# Side-chain changes in a minibinder against a DUF3368 domain-containing protein

The starting design was a helical minibinder of 63 residues, modelled with its second and third helices against a DUF3368 domain-containing protein from an Acidimicrobiaceae bacterium.

Target sequence: MPTLVFDTGPLGHFARAHRLDVLRVIAAGRAVVIPRPVVEELRRGAHLHRDIGAVLDADWIEHRNIQSDAEAESFGKYAVRLVSGDRNVGEAAVLALAETIRATAVVDDAVAHRLAKRSGVSCIRTLALLVDAARLGALTLDDVSDLADSLIATEYRLPFGPADFAKWATEKNLFTQ

Starting design: GLTKEEIEKIKKEWANKSWEEMGKEYERLEELAENAKSDDEEDRYSEAAKAIFDGTPEGKKKK

Computed backbone of the complex, before any changes:
């Protein structure tokens, strides 16, 4: 099973929702890694939302630097497309690390996600991880619905509203043969 | 891809839409991006999909 490299947004919202223990279940035994720029973004986010600091305290989330020549070259490639001032540095680092170590990037941002796909970087959105956890029986549909509602309460954006996960999933045929 | 002006227009248009409206449009744009015939067309759809949700948290600015 490939390593997961998470972007800042998903981790921040899980922390604010007090659901990092559930995120560990969703990872399903895969290593969870974040690059140093994501660590720095989370640290800054913790000044606004103290609960985000729990990500930095989680011993099962590995921190990695962008250090090798290959990593730096990859980072430069993605930064040209994604970085604006101080914004989106984490996303560029996530794609670069995932590409370099052949991990799966967990990115929800539409532009970053499409850039990953076009570049041949394995990528998945957080919502797809939730659906997979339900398909594998690691979470019930009610568990996923409750988690999604908790995330929405932190202003996390999903393609459905509160209490609507099951309806949305049915409309998309996500749990039918 | 979209111009900066086009992106800002989308952000303003969608700033006060409901979660359901935004989610439906996001999914529509993502399907269009998936089926795009060129990189430029894909970029335009992906940038629009991003713009639907960029500007979060608009609700927090009203506090």
């Amino acid at each position: 099973m490939p390593t997961l490299v998470f972007d800042t947004g998903p981790l921040g919202h899980f922390a604010r929702a007090h659901r990092l223990d559930v995120l560990r279940v969703i990872a399903a035994g895969r290593a969870v890694v974040i690059p140093r720029p994501v660590v720095e973004e989370l640290r800054r986010g913790a000044h606004l939302h103290r609960d985000i600091g729990a990500v930095l305290d989680a011993d099962w989330i590995e921190h990695r630097n962008i250090q090798s020549d290959a990593e730096a070259e990859s980072f430069g490639k993605y930064a040209v497309r994604l970085v604006s001032g101080d914004r989106n540095v984490g996303e560029a680092a996530v794609l670069a690390l995932a590409e370099t170590i052949r991990a799966t990037a967990v990115v929800d941002d539409a532009v970053a996600h499409r850039l990953a796909k076009r570049s041949g970087v394995s990528c998945i959105r957080t919502l797809a991880l939730l659906v997979d956890a339900a398909r594998l029986g690691a979470l019930t549909l009610d568990d996923v619905s409750d988690l999604a509602d908790s995330l929405i309460a932190t202003e996390y954006r999903l393609p459905f509203g509160p209490a609507d996960f099951a309806k949305w999933a049915t409309e998309k045929n996500l749990f039918t043969q | 891809g979209l111009t900066k002006e086009e992106i800002e227009k989308i952000k303003k248009e969608w700033a006060n839409k409901s979660w359901e409206e935004m989610g439906k449009e996001y999914e529509r744009l993502e399907e269009l991006a998936e089926n795009a015939k060129s990189d430029d067309e894909e970029d335009r759809y992906s940038e629009a999909a991003k713009a639907i949700f960029d500007g979060t948290p608009e609700g927090k600015k009203k506090k």

Much of the interface was electrostatic. Binder residues E30, E34, D39, E42 and D43 faced a basic patch formed by target R81, R114, K117, R118 and R125, while binder W19, M22 and F53 gathered around R157 in a target loop. All structures and changes in binding described here were computed, and none was measured experimentally. Each step made a substitution in the template, meaning the best design up to that point.

## 1. D39W

D39W, in helix 3, was predicted to be deleterious. The aspartate had formed a salt bridge with target R118, which tryptophan cannot do. That loss may have mattered, although the variant could not be placed reliably on the target.

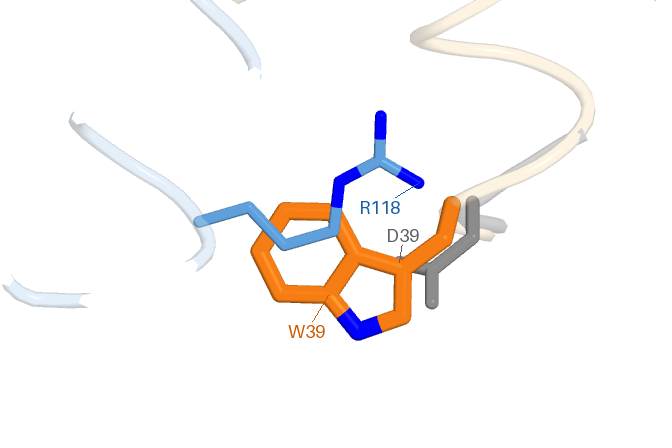
D39W overlaid on the template pose near target R118, with the old side chain gray, the new one orange and target residues blue. Only one of the repeated predictions is pictured each time, with dashes for its possible hydrogen bonds; the discussion ignores those that don't recur across predictions.

## 2. K50W

The K50W variant underperformed in silico. This helix 3 lysine had paired with target D109 and rested against V111. No dependable pose emerged, so crowding by the indole ring is only a possible explanation.

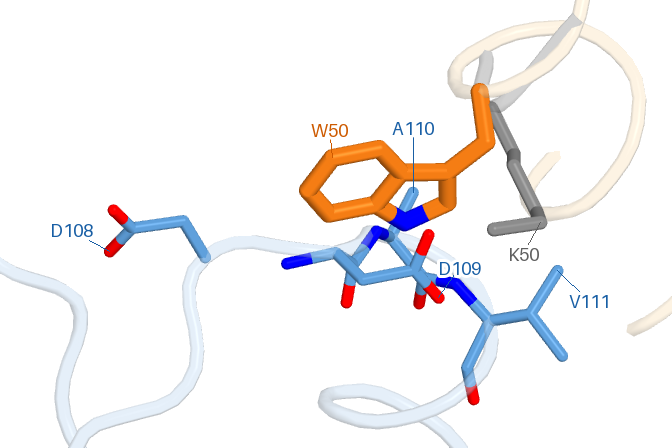
K50W overlaid on the template pose beside target D109, A110 and V111.

## 3. S46E

Predicted affinity fell with S46E. The small helix 3 serine had been tucked against target V111 and R114. Glutamate may have been too large despite the nearby positive charge, but its placement was uncertain.

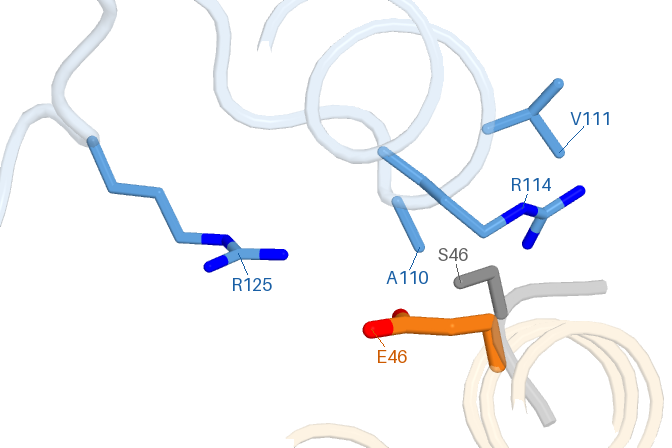
S46E with target A110, V111, R114 and R125.

## 4. S46N

S46N gave a poorer predicted binder, again without a settled pose. Because asparagine is uncharged, size seemed a likelier problem than charge beside target V111 and R114.

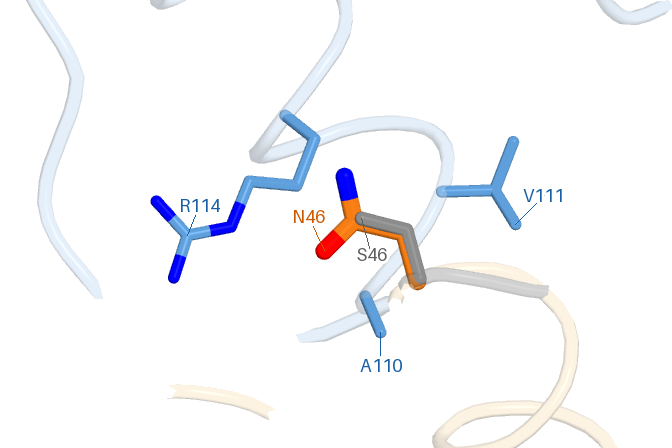
S46N overlaid on the template pose near target A110, V111 and R114.

## 5. K50E

K50E was predicted to be neutral and was not retained. Reversing the charge ruled out the salt bridge to target D109, suggesting that this pair contributed little, though the variant's binding mode was unresolved.

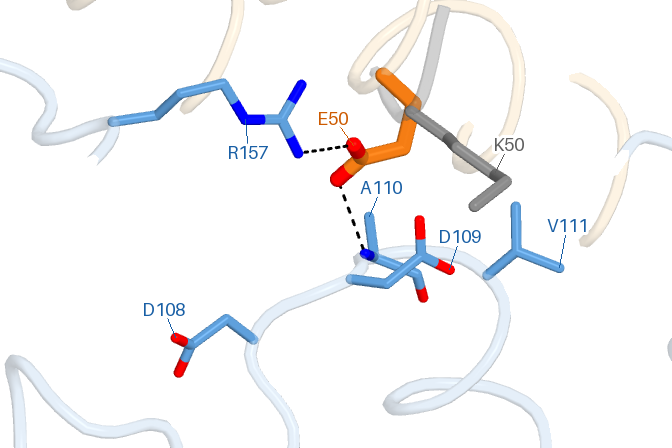
K50E with target D108, D109, V111 and R157.

## 6. K60R

K60R, near the end of helix 3, lowered predicted affinity. The lysine had no persistent target contact and the variant had no reliable pose, leaving the result unexplained.

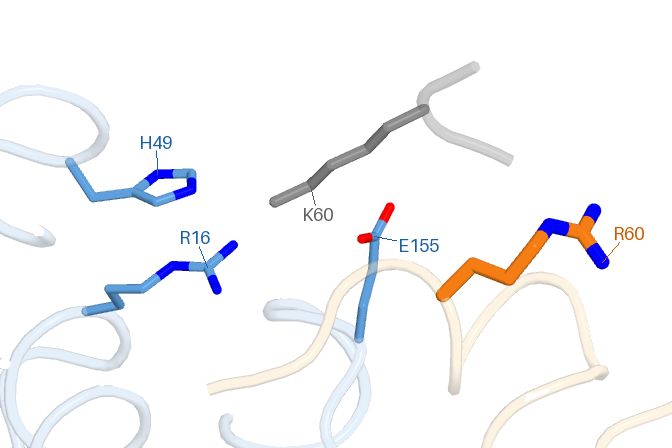
K60R overlaid on the template pose with target R16, H49 and E155.

## 7. E30Q

With E30Q, the design underperformed in silico. This helix 2 glutamate had formed salt bridges with target R114 and R125, plus a backbone hydrogen bond with R114. Glutamine plausibly gave up the charge attraction without adding anything in return, though its pose was uncertain.

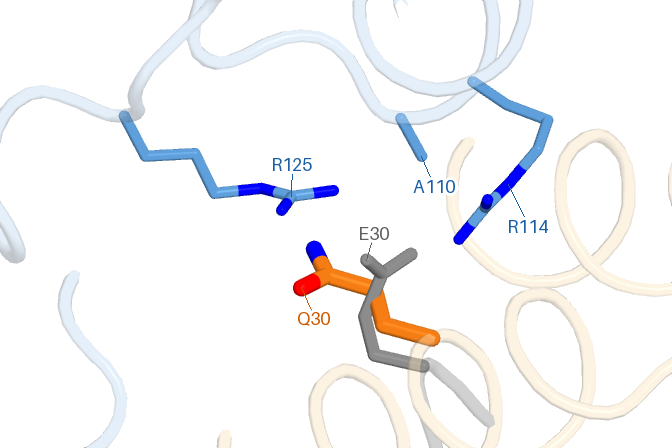
E30Q with target A110, R114 and R125.

## 8. E27Q

E27Q, in helix 2, was predicted to be deleterious. The glutamate had touched target P159, hydrogen-bonded to W168 and paired with K172. Glutamine is similar in shape, which points to the lost charge, but there was no trustworthy pose to confirm this.

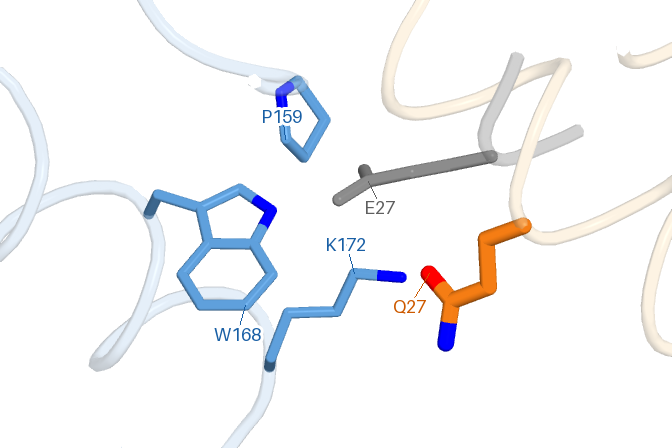
E27Q with target P159, W168 and K172.

## 9. A33G

A33G produced a poorer predicted binder, so the starting design remained the template. The alanine had only grazed target R114, and the variant could not be positioned with confidence. Glycine can loosen a helix, but the contacts offered no explanation.

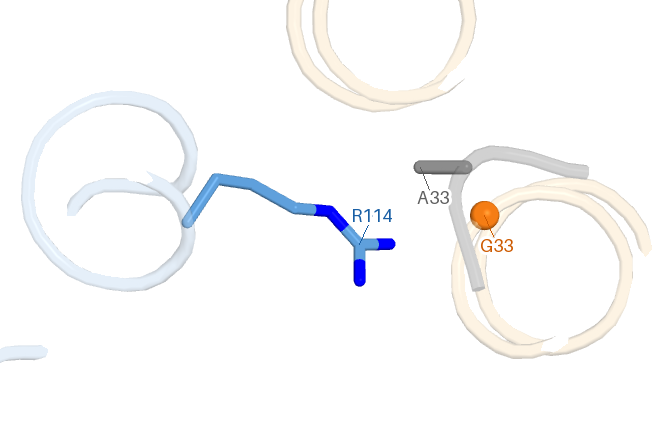
A33G beside target R114.

## 10. P57Y

Predicted affinity rose sharply with P57Y, which became the new template. The helix 3 proline had made no lasting target contact. Tyrosine lay against target I152 and R157 and hydrogen-bonded to the backbone of L158 and F160. A ring tipped with a hydroxyl probably suited this region, which offers both nonpolar surface and exposed backbone.

The binder also shifted. Its W19 moved from target R157 to G161 and P162, and its M22 reached target P159. Target R114 lost its backbone hydrogen bond with binder E30 and its salt bridge with binder E34.

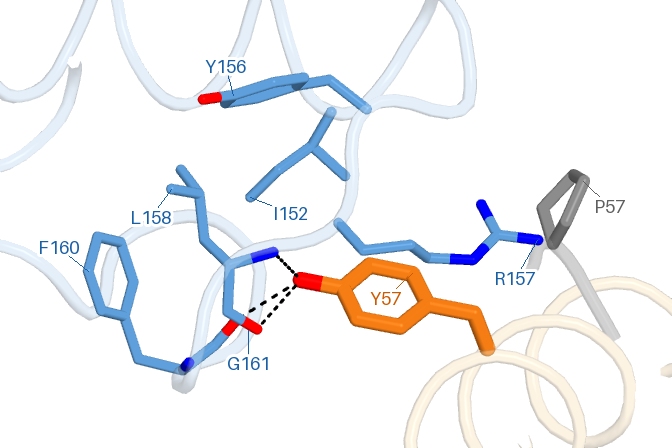
P57Y with target I152, R157, L158 and F160, the earlier binder overlaid on the new pose.

## 11. E42D

E42D left predicted affinity essentially unchanged and was not carried forward. The shorter helix 3 side chain kept the salt bridges to target R81, R114 and R118 but no longer lay against R114. Charge appeared to matter more than length here.

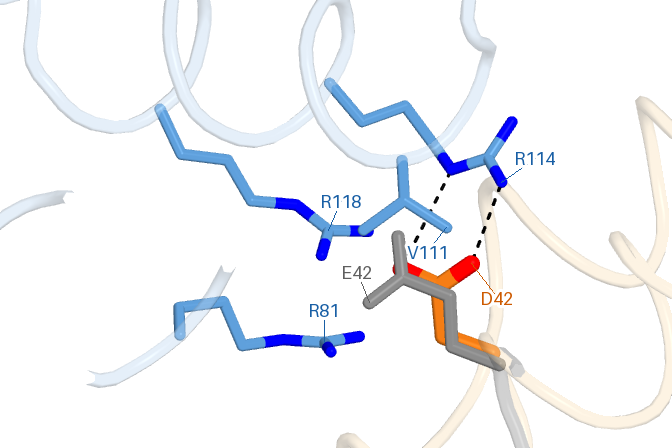
E42D with target R81, R114 and R118.

## 12. S46L

S46L underperformed the template in silico. Leucine replaced the serine's hydrogen bond to target R114 with packing against A110, V111 and R114. Binder E30 lost its salt bridge to target R114, and binder D39 switched from target R81 to R118. As with glutamate and asparagine, extra bulk seemed to fit poorly.

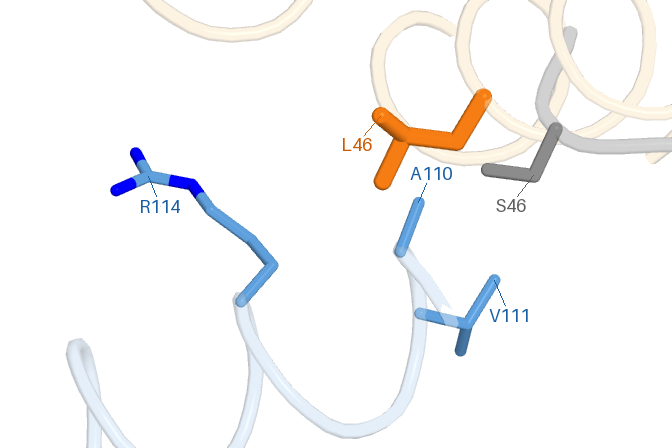
S46L with target A110, V111 and R114.

## 13. A33G

A33G, now made alongside Y57, was predicted to be beneficial, and the template became P57Y+A33G. Like alanine, glycine only brushed target R114. Elsewhere, binder W19 gained contact with target I152, and binder E27 with target P159 and W168. Binder M22 left target P159, while binder E30 and S46 lost a salt bridge and a hydrogen bond, respectively, to target R114.

A small adjustment of helix 2 may have been responsible. The contrast with step 9 suggests that a substitution's effect can depend on the pose in which it is made.

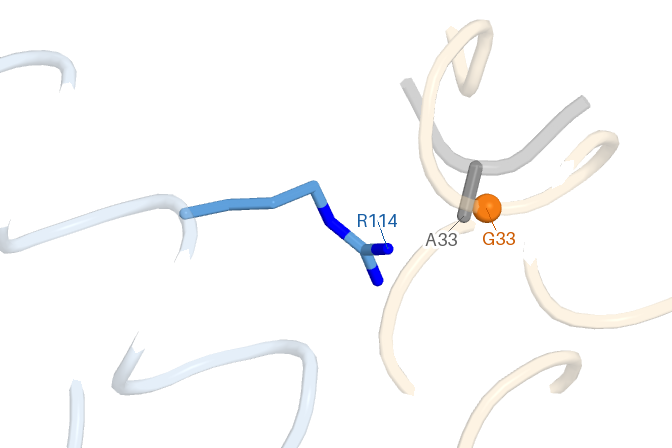
A33G and nearby target R114.

## 14. G23Y

G23Y gave a far poorer predicted binder. This helix 2 glycine had just skimmed target P159, probably leaving no room for a ring. The variant lacked a credible pose, so a clash remains an inference.

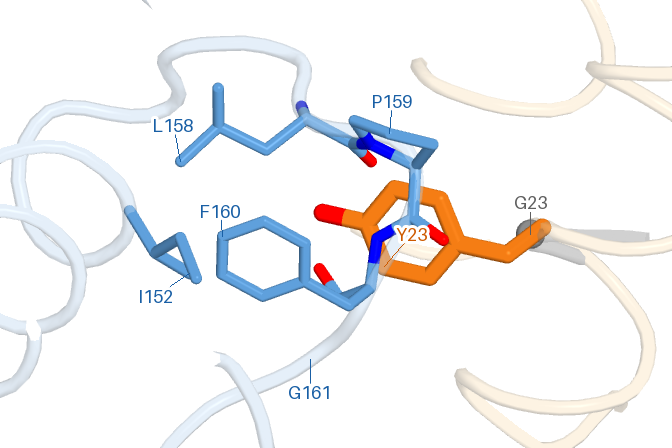
G23Y overlaid on the template pose near target I152, L158, P159 and F160.

## 15. K50T

The prediction for K50T was neutral, and the template kept its lysine. Threonine gave up the salt bridge to target D109, along with the packing and backbone hydrogen bond at R157, which it now scarcely reached. Together with K50E, this suggested that the lysine's contacts were dispensable and that K50W had suffered from bulk.

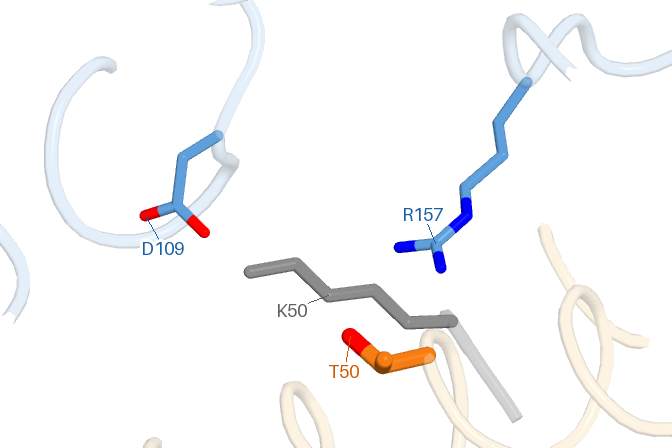
K50T with target D109 and R157.

## 16. F53W

F53W outperformed the template in silico and was adopted. The helix 3 phenylalanine had contacted only target R157. Tryptophan spread across I152, E155, Y156 and R157 and hydrogen-bonded to the L158 backbone, so its larger surface and ring NH probably both helped. Nearby, binder Y57 exchanged its contacts with target Y156 for a hydrogen bond to the backbone of A153.

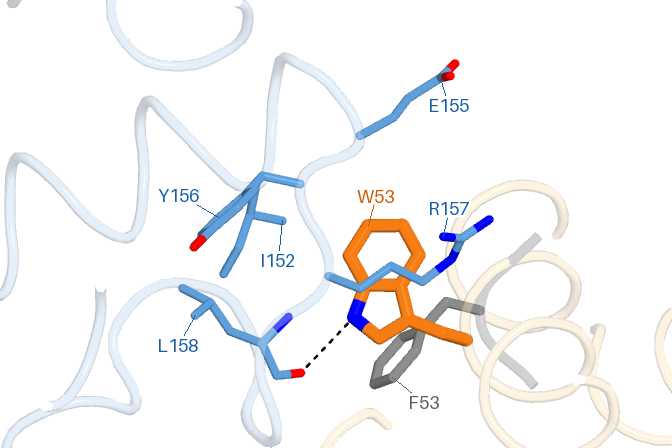
F53W with target I152, E155, Y156, R157 and L158.

## 17. W53E

Predicted affinity fell steeply with W53E. Glutamate still touched target R157 but lost the rest of the indole's contacts. The pose shifted, and binder E27 parted from target P159 and W168. A negative charge near R157 was apparently no replacement for the ring.

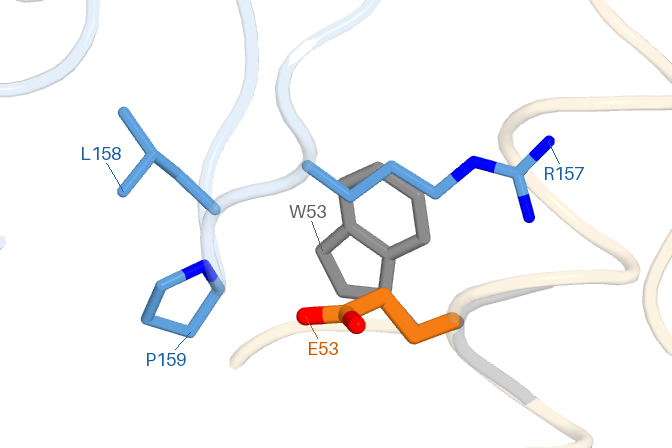
W53E with target R157, L158 and P159, the earlier binder overlaid on the new pose.

## 18. W53S

W53S was predicted to be strongly deleterious. Serine made only glancing contact with target R157, and new interactions of binder Y57 with target R157 and F160 did not compensate. This again implied that the loop favored a broad aromatic surface.

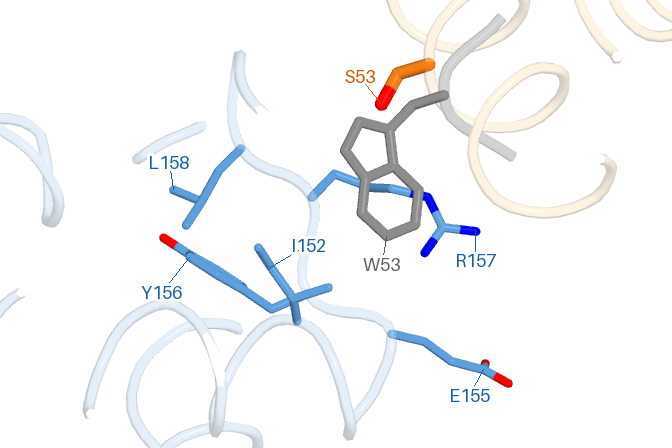
W53S with target I152, E155, Y156, R157 and L158.

## 19. E30Y

E30Y performed about as well as the template in silico and was not kept. Tyrosine preserved the backbone hydrogen bond with target R114, replaced the R125 salt bridge with a hydrogen bond, and leaned on A110 and R125. The added packing may have offset the lost charge in a way that glutamine, tested on an earlier template, could not.

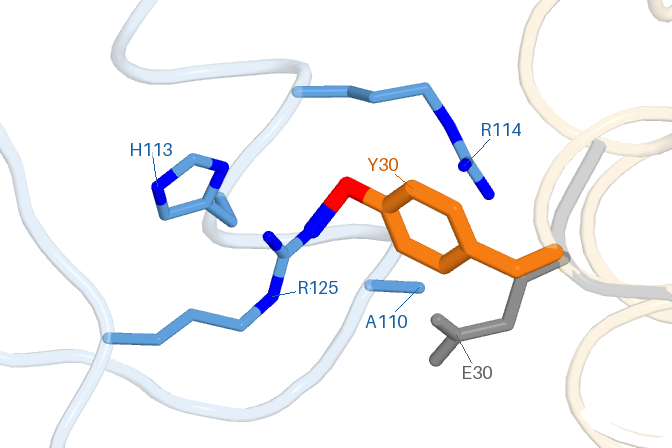
E30Y with target A110, H113, R114 and R125.

## The final design and what the target favors

The best design was A33G+F53W+P57Y, a far better predicted binder than the starting design, with a confidently modelled interface.

Final sequence: GLTKEEIEKIKKEWANKSWEEMGKEYERLEELGENAKSDDEEDRYSEAAKAIWDGTYEGKKKK

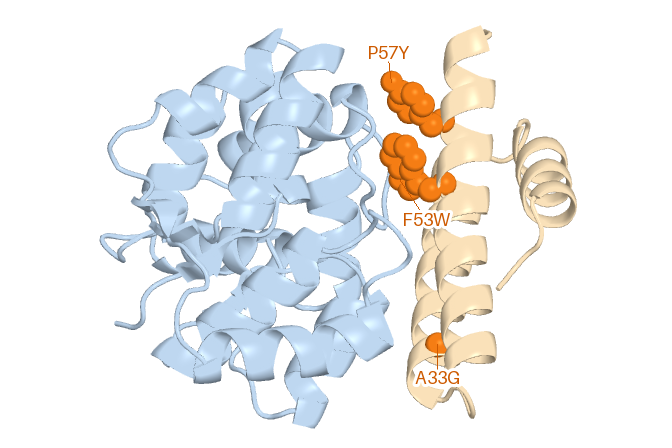
The whole final complex, with the target pale blue, the binder pale orange and A33G+F53W+P57Y shown as orange spheres.

The predictions chiefly favor aromatic side chains that can also hydrogen-bond at binder positions 53 and 57. Tryptophan and tyrosine there covered the target stretch from I152 to L158 and engaged its backbone, while binder W19 rested on target G161 and P162.

The rest of the modelled interface relied largely on acidic binder residues. E27 paired with target K172, and binder E30, E34, D39, E42 and D43 met the patch around target R81, R114 and R125. Aspartate was tolerated at position 42, tyrosine at 30, and glutamate or threonine at 50. Glycine at 33 was favored only once Y57 was present.

The predictions favor keeping positions 23 and 46 small, and argue strongly against replacing W53 with a small or acidic side chain. On the less certain evidence from the starting template, they also disfavor tryptophan at 39 or 50, glutamine at 27 or 30, and arginine at 60.